# Design review: a minibinder for corrinoid adenosyltransferase

The target was corrinoid adenosyltransferase from Bacteroidota.

Target sequence: MKVYTKTGDEGKTSLLTGKRVDKFSEKLHAYGTTDELNSWIGLLRDEIGEGDSWDLLIRIQDRLFTMGSHLANESGSTRVKLPTIEESDIEALELAMDKMNEELPELRSFVLPGGHPTVSHCHIARTVCRRAERHVAFLRQEGEVDAILLKYLNRLSDFLFVLSRKLSSDLNAIETPWTPSK

Starting binder sequence: GEKELEKVRKEVKEFLESLGFKSKKLRNLIAFKKNGIYIFARIRDGELRIVVSREEFPDDPKDFDFITIEDVDKDAINLDERIIKLIEKFK

Predicted structure:
């Protein structure tokens, strides 16, 4: 199997209209960013190891792959029924956050990302997730994707934030609060 | 509002305990366990969600499902029967 294609080398995303070019470019960015996010989740899973989060992180990677399949597919042209993201996928994220938050102290300020490499990687995944969300939000405004995809990415970014706090706690990392200068 | 949702959650807790579930109250949810069935009753952002699961850490929708209550008068109709159906589904 080839590991690259030559079509990307020439920036052949240009089309006849500016709006059509914008939608095609956003689909490429959304797909590429969800692929990047999936890789960061894989790194997190490796760093965290087996435990309470292991199966959920695998499920998240499966859901991101499913999302990528939807983002790579043109509206109304599929010959194969693609799997979908469902409300239960969002519930899995929400319940996980609720259970972790039961063990965490309430935040009284913003937190500077960092304190341990694994925590930092989780914050990177969170910001990549937010970038994917922006691309998907554009596609949603254009009617190209179901609202559930945007909802999932929004909740996943929340989950990654809570996970970063859980990791800081588990790893005894220093959480540095942001204190605005006077 | 959340006062009404708290009342419904209390009634659900009493119902599940009458069925033999052991309960543990946490900060923002009540967890229940009986014979490999896990139930979580969470109130957040104006909604009560009752999750029924075959697993303690749900991830795959084939092994859990949920009931959402936002408007008690509309969403809590036949709640006990709906909870029993989910328990039987994942038994």
């Amino acid at each position: 199997m080839k590991v690259y294609t030559k079509t990307g080398d020439e920036g052949k995303t240009s089309l006849l209209t500016g709006k059509r070019v914008d939608k095609f470019s956003e689909k490429l960015h959304a797909y590429g960013t969800t692929d990047e996010l999936n890789s960061w989740i894989g790194l997190l899973r490796d760093e965290i190891g087996e435990g309470d989060s292991w199966d959920l992180l695998i499920r998240i990677q499966d859901r991101l792959f499913t999302m990528g399949s939807h983002l790579a597919n043109e509206s109304g042209s599929t010959r194969v029924k693609l799997p979908t993201i469902e409300e239960s996928d969002i519930e899995a994220l929400e319940l996980a956050m609720d259970k972790m938050n039961e063990e965490l102290p309430e935040l009284r300020s913003f937190v500077l990302p960092g304190g341990h490499p694994t925590v930092s990687h989780c914050h990177i995944a969170r910001t990549v997730c937010r970038r994917a969300e922006r691309h998907v939000a554009f596609l949603r405004q254009e009617g190209e994707v179901d609202a559930i995809l945007l909802k999932y990415l929004n909740r996943l970014s929340d989950f990654l934030f809570v996970l970063s706090r859980k990791l800081s706690s588990d790893l005894n990392a220093i959480e540095t609060p942001w204190t605005p200068s006077k | 509002g959340e006062k009404e949702l708290e009342k419904v959650r209390k009634e659900v807790k009493e119902f599940l305990e009458s069925l033999g579930f052991k309960s543990k109250k946490l900060r923002n949810l009540i967890a229940f366990k009986k014979n490999g069935i896990y139930i979580f009753a969470r109130i957040r952002d104006g909604e009560l969600r009752i999750v029924v699961s075959r697993e303690e850490f749900p991830d795959d929708p084939k092994d859990f499902d949920f009931i959402t209550i936002e408007d008690v008068d509309k969403d809590a109709i036949n709640l006990d029967e709906r909870i029993i159906k989910l328990i039987e589904k994942f038994k």

All structures and binding effects described here were computed, and none was measured.

## The binder loops and the target helices

The first variant carried L26F, at a binder loop leucine that rested against target Glu102. The predicted effect was negative, and the starting design was kept. The variant could not be placed on the target with confidence; perhaps the rigid ring fitted less easily than leucine.

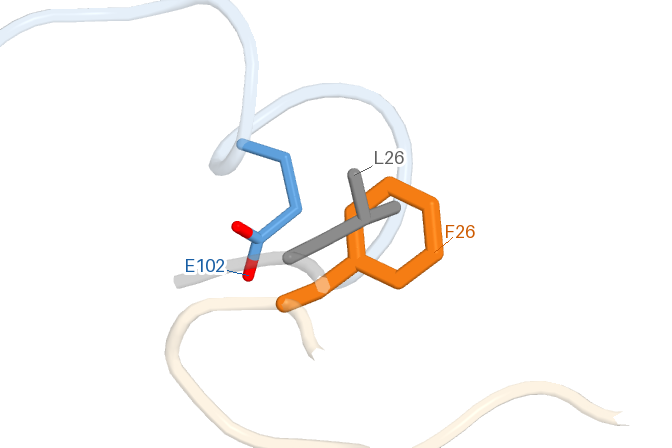
L26F is shown near target Glu102, with the old side chain gray, the new one orange and the target residue blue. Only one of the repeated predictions is pictured each time, with dashes for its possible hydrogen bonds; the text goes by what most predictions agree on, which may be fewer bonds.

P61D and F64Y came together in another binder loop, where Pro61 had touched target Arg59 and Ser88, and Phe64 had covered target Ser88, Glu91 and Ala92. The result was a large predicted loss, with no reliable binding pose. Removing proline may have loosened the loop, or the new carboxylate and hydroxyl may have been costly to bury beside an acidic helix. Neither change was tested alone.

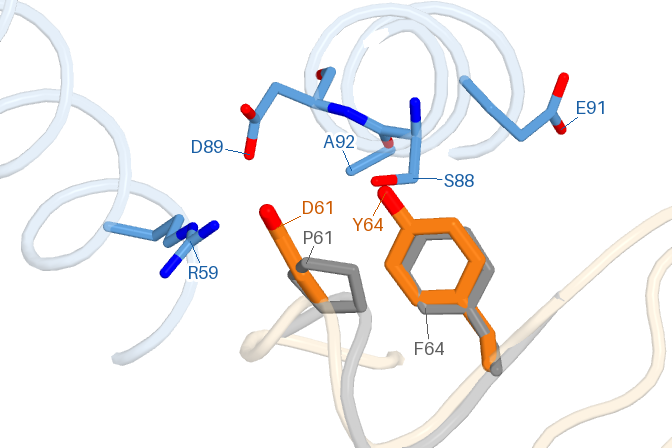
F64Y and P61D are laid onto the earlier design's pose, beside target Arg59, Ser88, Asp89, Glu91 and Ala92.

The next variant combined D59R and F66Y. Binder Asp59 had touched target Leu56 and the like-charged Asp55, while binder Phe66 lay on a strand against target Glu87, Ser88 and Glu91. Predicted affinity fell sharply relative to the start. No dependable pose emerged to show why, though arginine might have been repelled by the target's own Arg59, or tyrosine's hydroxyl might have lacked room.

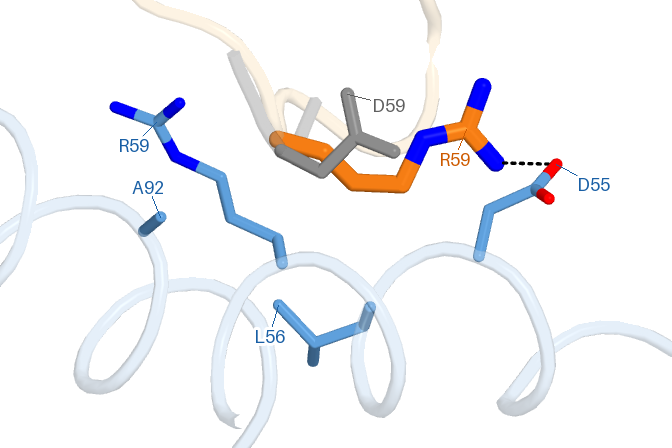
D59R is shown with target Asp55, Leu56, Arg59 and Ala92.

## The binder strand opposite target Asp98

R44D reversed the charge of binder Arg44, which had formed a salt bridge with target Asp98. This variant ranked lower than the start, and its placement was uncertain. A carboxylate facing acidic residues would be expected to turn attraction into repulsion.

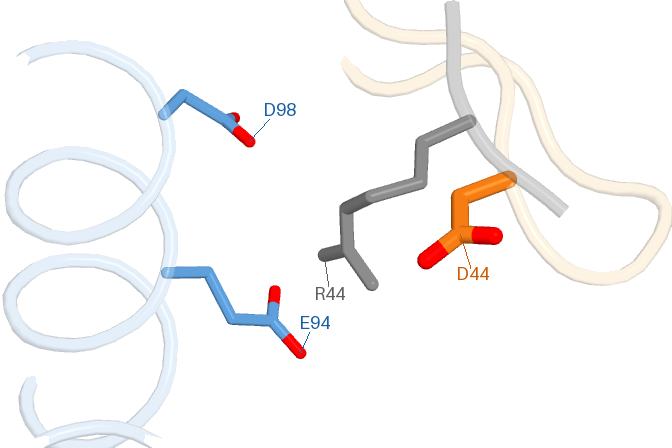
R44D is shown opposite target Glu94 and Asp98.

R44G instead removed the side chain that reached target Asp98. This too was computed to be unfavorable. The glycine made no lasting contact, and binder Arg49 stopped packing against target Glu91. Together, the two variants suggested that the arginine itself was useful, although glycine may also have weakened the strand.

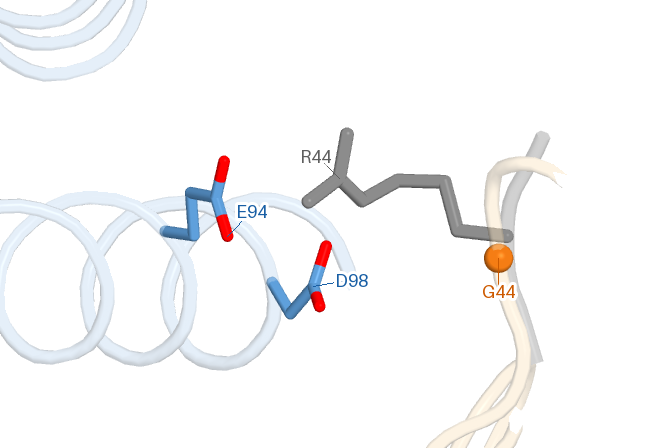
R44G is shown with target Glu94 and Asp98.

## The binder surface away from the target

R9E, in the binder's first helix, was paired with D73N, in a loop. Neither original residue had a persistent contact with the target. The variant ranked higher and became the best design so far. The new residues also stayed clear of the target, while binder Arg42 lost its packing against target Asp98 and binder Arg49 lost its salt bridge to target Glu94. These contacts did not explain the gain.

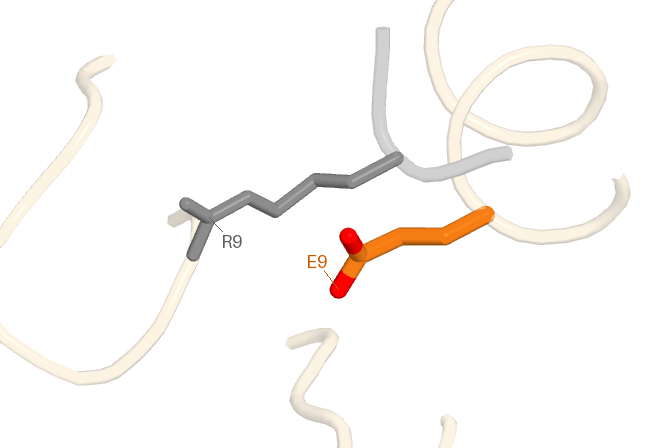
R9E is shown with no target residue close enough to be drawn.

## The acidic stretch from target Glu91 to Glu102

On that background, R42V replaced a binder strand arginine that formed salt bridges with target Glu91 and Glu94. Predicted affinity rose, and the change was carried forward. Valine only grazed target Asp98, but binder Arg27 and Leu29 gained packing against target Glu102, and the Leu29 backbone hydrogen-bonded to it. Binder Arg49 lost packing against target Glu91. The shorter side chain may have let the nearby loop settle closer to the target.

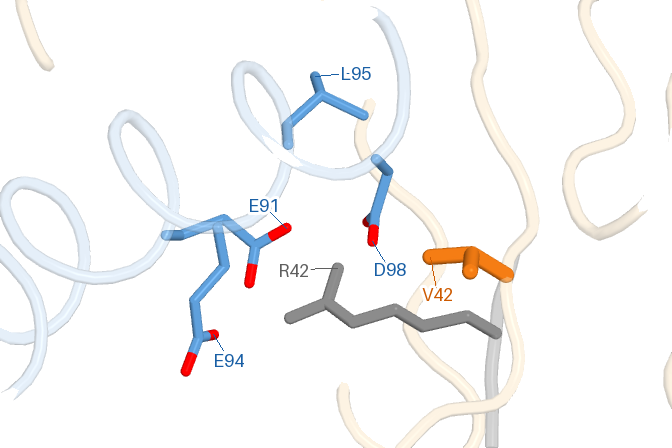
R42V is shown among target Glu91, Glu94, Leu95 and Asp98.

L29N then put a polar amide in place of the binder leucine that now met target Glu102. The predicted effect was strongly negative, and the change was dropped. No trustworthy pose remained. Asparagine may have favored a different loop shape or lacked hydrogen-bond partners in the space leucine had filled.

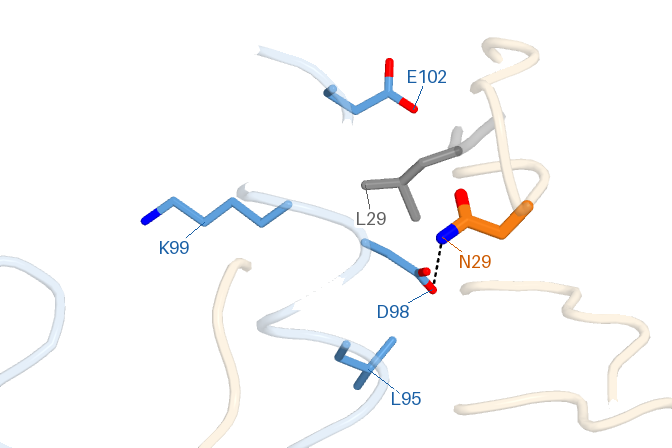
L29N is shown near target Leu95, Asp98, Lys99 and Glu102.

Another variant joined L29A with V42R, trimming the leucine at target Glu102 and restoring arginine where valine had brushed target Asp98. It brought a predicted gain and became the best design so far. The binder shifted: Ala29 had no stable contact, and Arg42 formed salt bridges with target Glu91 and Asp98. Binder Arg27 moved its packing from target Glu102 to Asn101 and Glu106, while binder Asn28 lost its backbone hydrogen bond to Glu102. Since valine had ranked above arginine alongside Leu29, the two positions may have been coupled, but alanine was never tried alone.

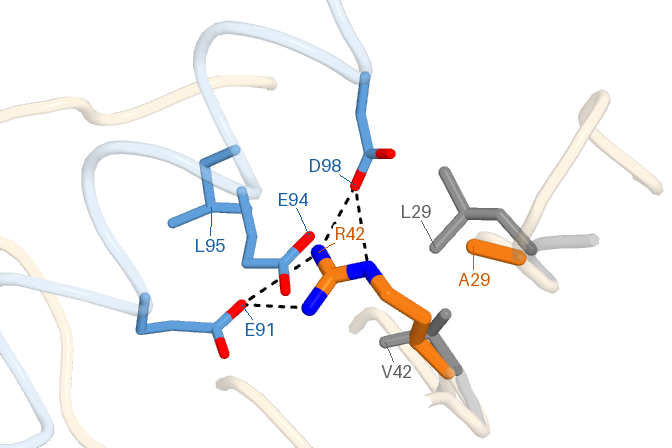
V42R and L29A are shown with the old binder laid onto the new pose, beside target Glu91, Glu94, Leu95 and Asp98.

## The charged edges of the interface

R27K and D60N were made together. Binder Arg27 had hydrogen-bonded to the backbone of target Asn101 and Leu104, close to the like-charged target Arg165, and binder Asp60 had formed a salt bridge with target Arg59. Predicted affinity was about unchanged, so neither change was kept. Lysine preserved those hydrogen bonds, and asparagine still touched Arg59 without the salt bridge. That charge pair therefore seemed dispensable, unless the two changes offset each other.

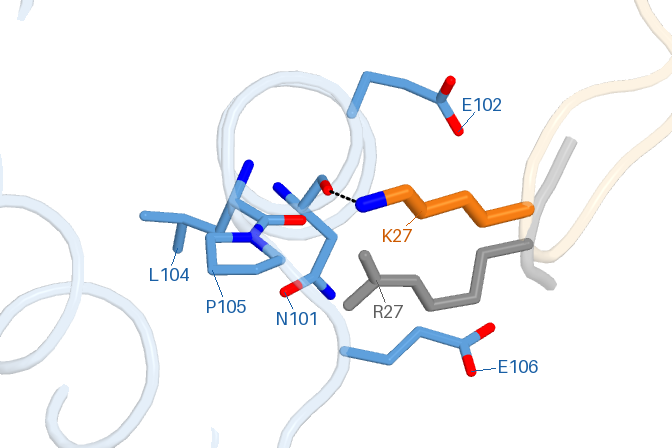
R27K is shown beside target Asn101, Glu102, Leu104, Pro105 and Glu106.

E9M and D59V altered binder Glu9, which had no regular target partner, and binder Asp59, which by now touched target Leu56 and held target Arg59 through a salt bridge and a backbone hydrogen bond. The variant ranked far lower than the best design so far. Valine touched both target residues but made neither polar interaction, and methionine stayed off the interface. Losing the bonds to Arg59 was a plausible cause, despite new salt bridges from binder Arg42 and Arg44, but an indirect effect of E9M could not be excluded.

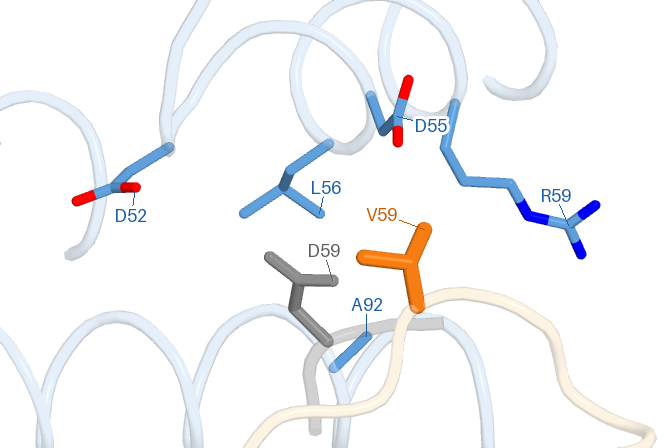
D59V is shown with target Asp52, Asp55, Leu56, Arg59 and Ala92.

E47W and R49G changed a single binder strand. Glu47 had paired with target Lys151, and Arg49 with target Glu87 and Glu91, though each also lay near a like charge. The combination was computed to be unfavorable and was set aside. Tryptophan scarcely reached Lys151, glycine scarcely reached Glu91, and the binder loop near target Glu102 rearranged its contacts. The lost charge pairs probably mattered, as may glycine's poor fit to a strand.

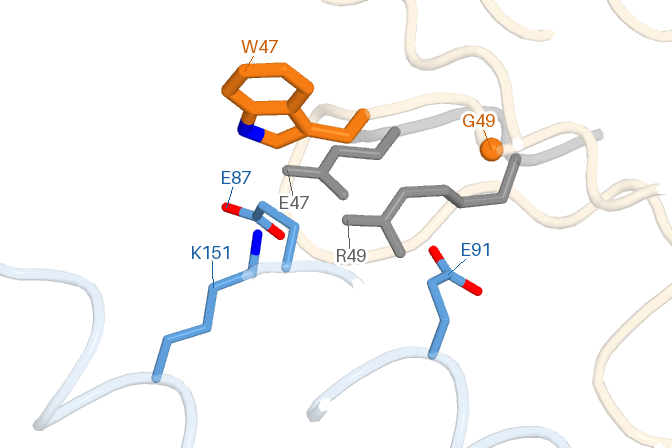
R49G and E47W are shown facing target Glu87, Glu91 and Lys151.

R27F and F40W followed, replacing the binder arginine bonded to the backbone of target Asn101 and Leu104 and the binder phenylalanine resting on target Leu95. The predicted effect was roughly neutral, and the best design so far stood. Trp40 still covered Leu95, whereas Phe27 only skimmed Asn101. New contacts, including a salt bridge from binder Lys24 to target Glu102, may have made up for the missing hydrogen bonds.

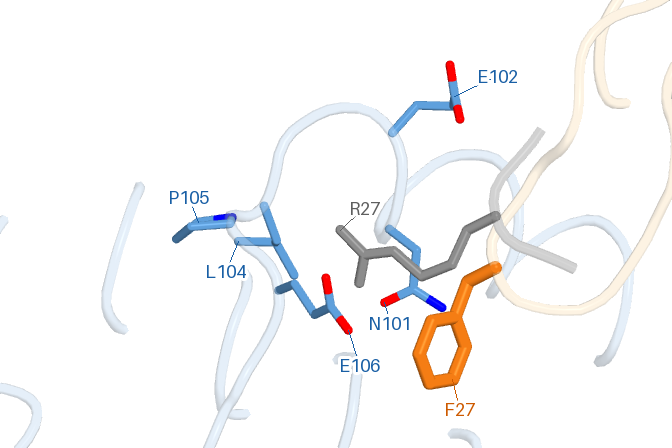
R27F is shown near target Asn101, Glu102, Leu104, Pro105 and Glu106.

R27Q, on its own, removed the charge from the same binder residue, which had leaned on target Asn101 and Glu106. The ranking hardly moved, and arginine was retained. Glutamine kept the hydrogen bonds to the target backbone but lost the Glu106 contact, suggesting that positive charge was unnecessary here.

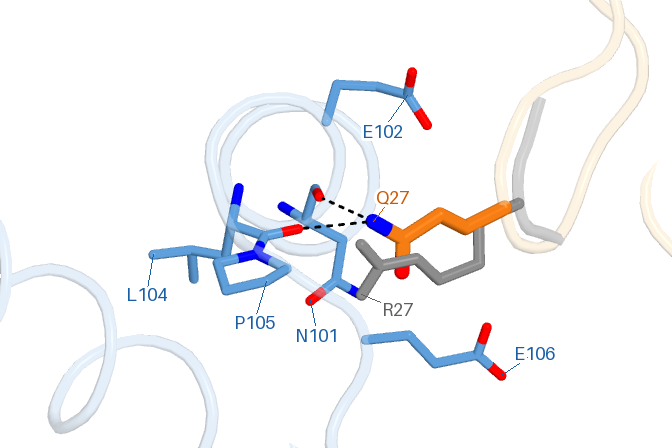
R27Q is shown alongside target Asn101, Glu102, Leu104, Pro105 and Glu106.

D59N neutralized the binder aspartate that touched target Leu56 and paired with target Arg59. There was no clear predicted gain or loss, and the change was not adopted. Asparagine gave up the salt bridge and the Leu56 contact but kept the backbone hydrogen bond to Arg59. That bond, or the loop shape supporting it, may have mattered more than charge.

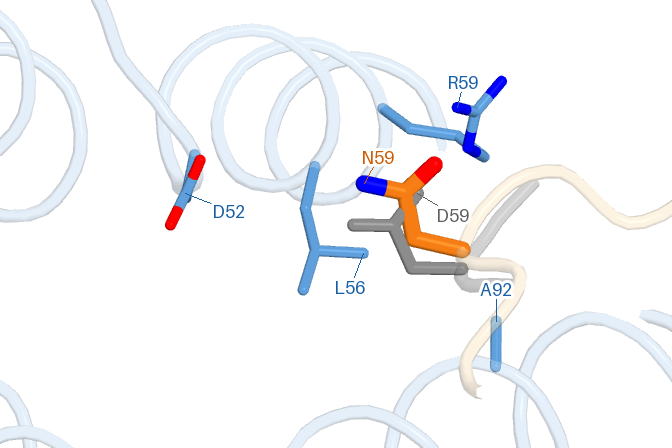
D59N is shown with target Asp52, Leu56, Arg59 and Ala92.

## The whole interface

The best design overall came from the L29A and V42R variant. With Arg42 restored, it differed from the start by R9E, L29A and D73N. It ranked far higher than the start, and its interface was predicted with confidence.

Final binder sequence: GEKELEKVEKEVKEFLESLGFKSKKLRNAIAFKKNGIYIFARIRDGELRIVVSREEFPDDPKDFDFITIEDVNKDAINLDERIIKLIEKFK

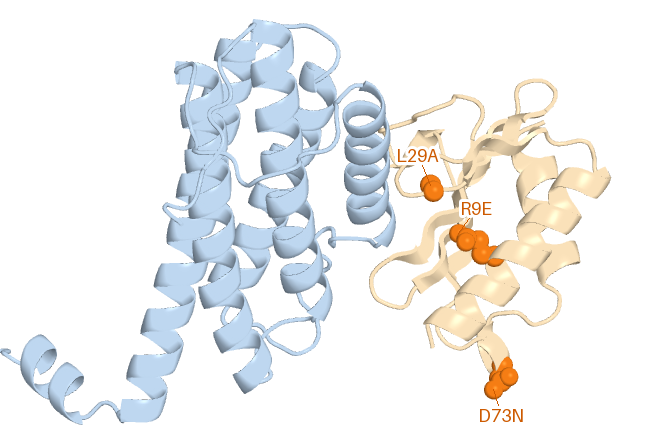
The final complex is shown with the target pale blue, the binder pale orange and the side chains that differ from the start as orange spheres.

The predictions favored a binder that laid nonpolar side chains along the target helix from Glu87 to Lys99. Binder Phe40, Pro58 and Phe64 gathered around target Leu95, with binder Val51, Phe57, Pro61 and Phe66 extending the patch. Beside it, binder Arg42, Arg44 and Arg49 met the target acids Glu87, Glu91, Glu94, Asp98 and Asp158, while binder Asp45 and Glu47 paired with target Arg155 and Lys151. The case for arginine was clearest at binder position 44; valine was favored at 42 when Leu29 was present.

In the binder loops, the predictions favored leucine over phenylalanine at 26, alanine at 29 alongside Arg42, and aspartate or asparagine at 59, with its backbone bonded to target Arg59. Position 27 tolerated varied side chains. The predictions argued against asparagine at 29 and against aspartate or glycine at 44. Paired changes gave less certain warnings against arginine or valine at 59, replacing Pro61, tyrosine at 64 or 66, and stripping the charges from 47 and 49.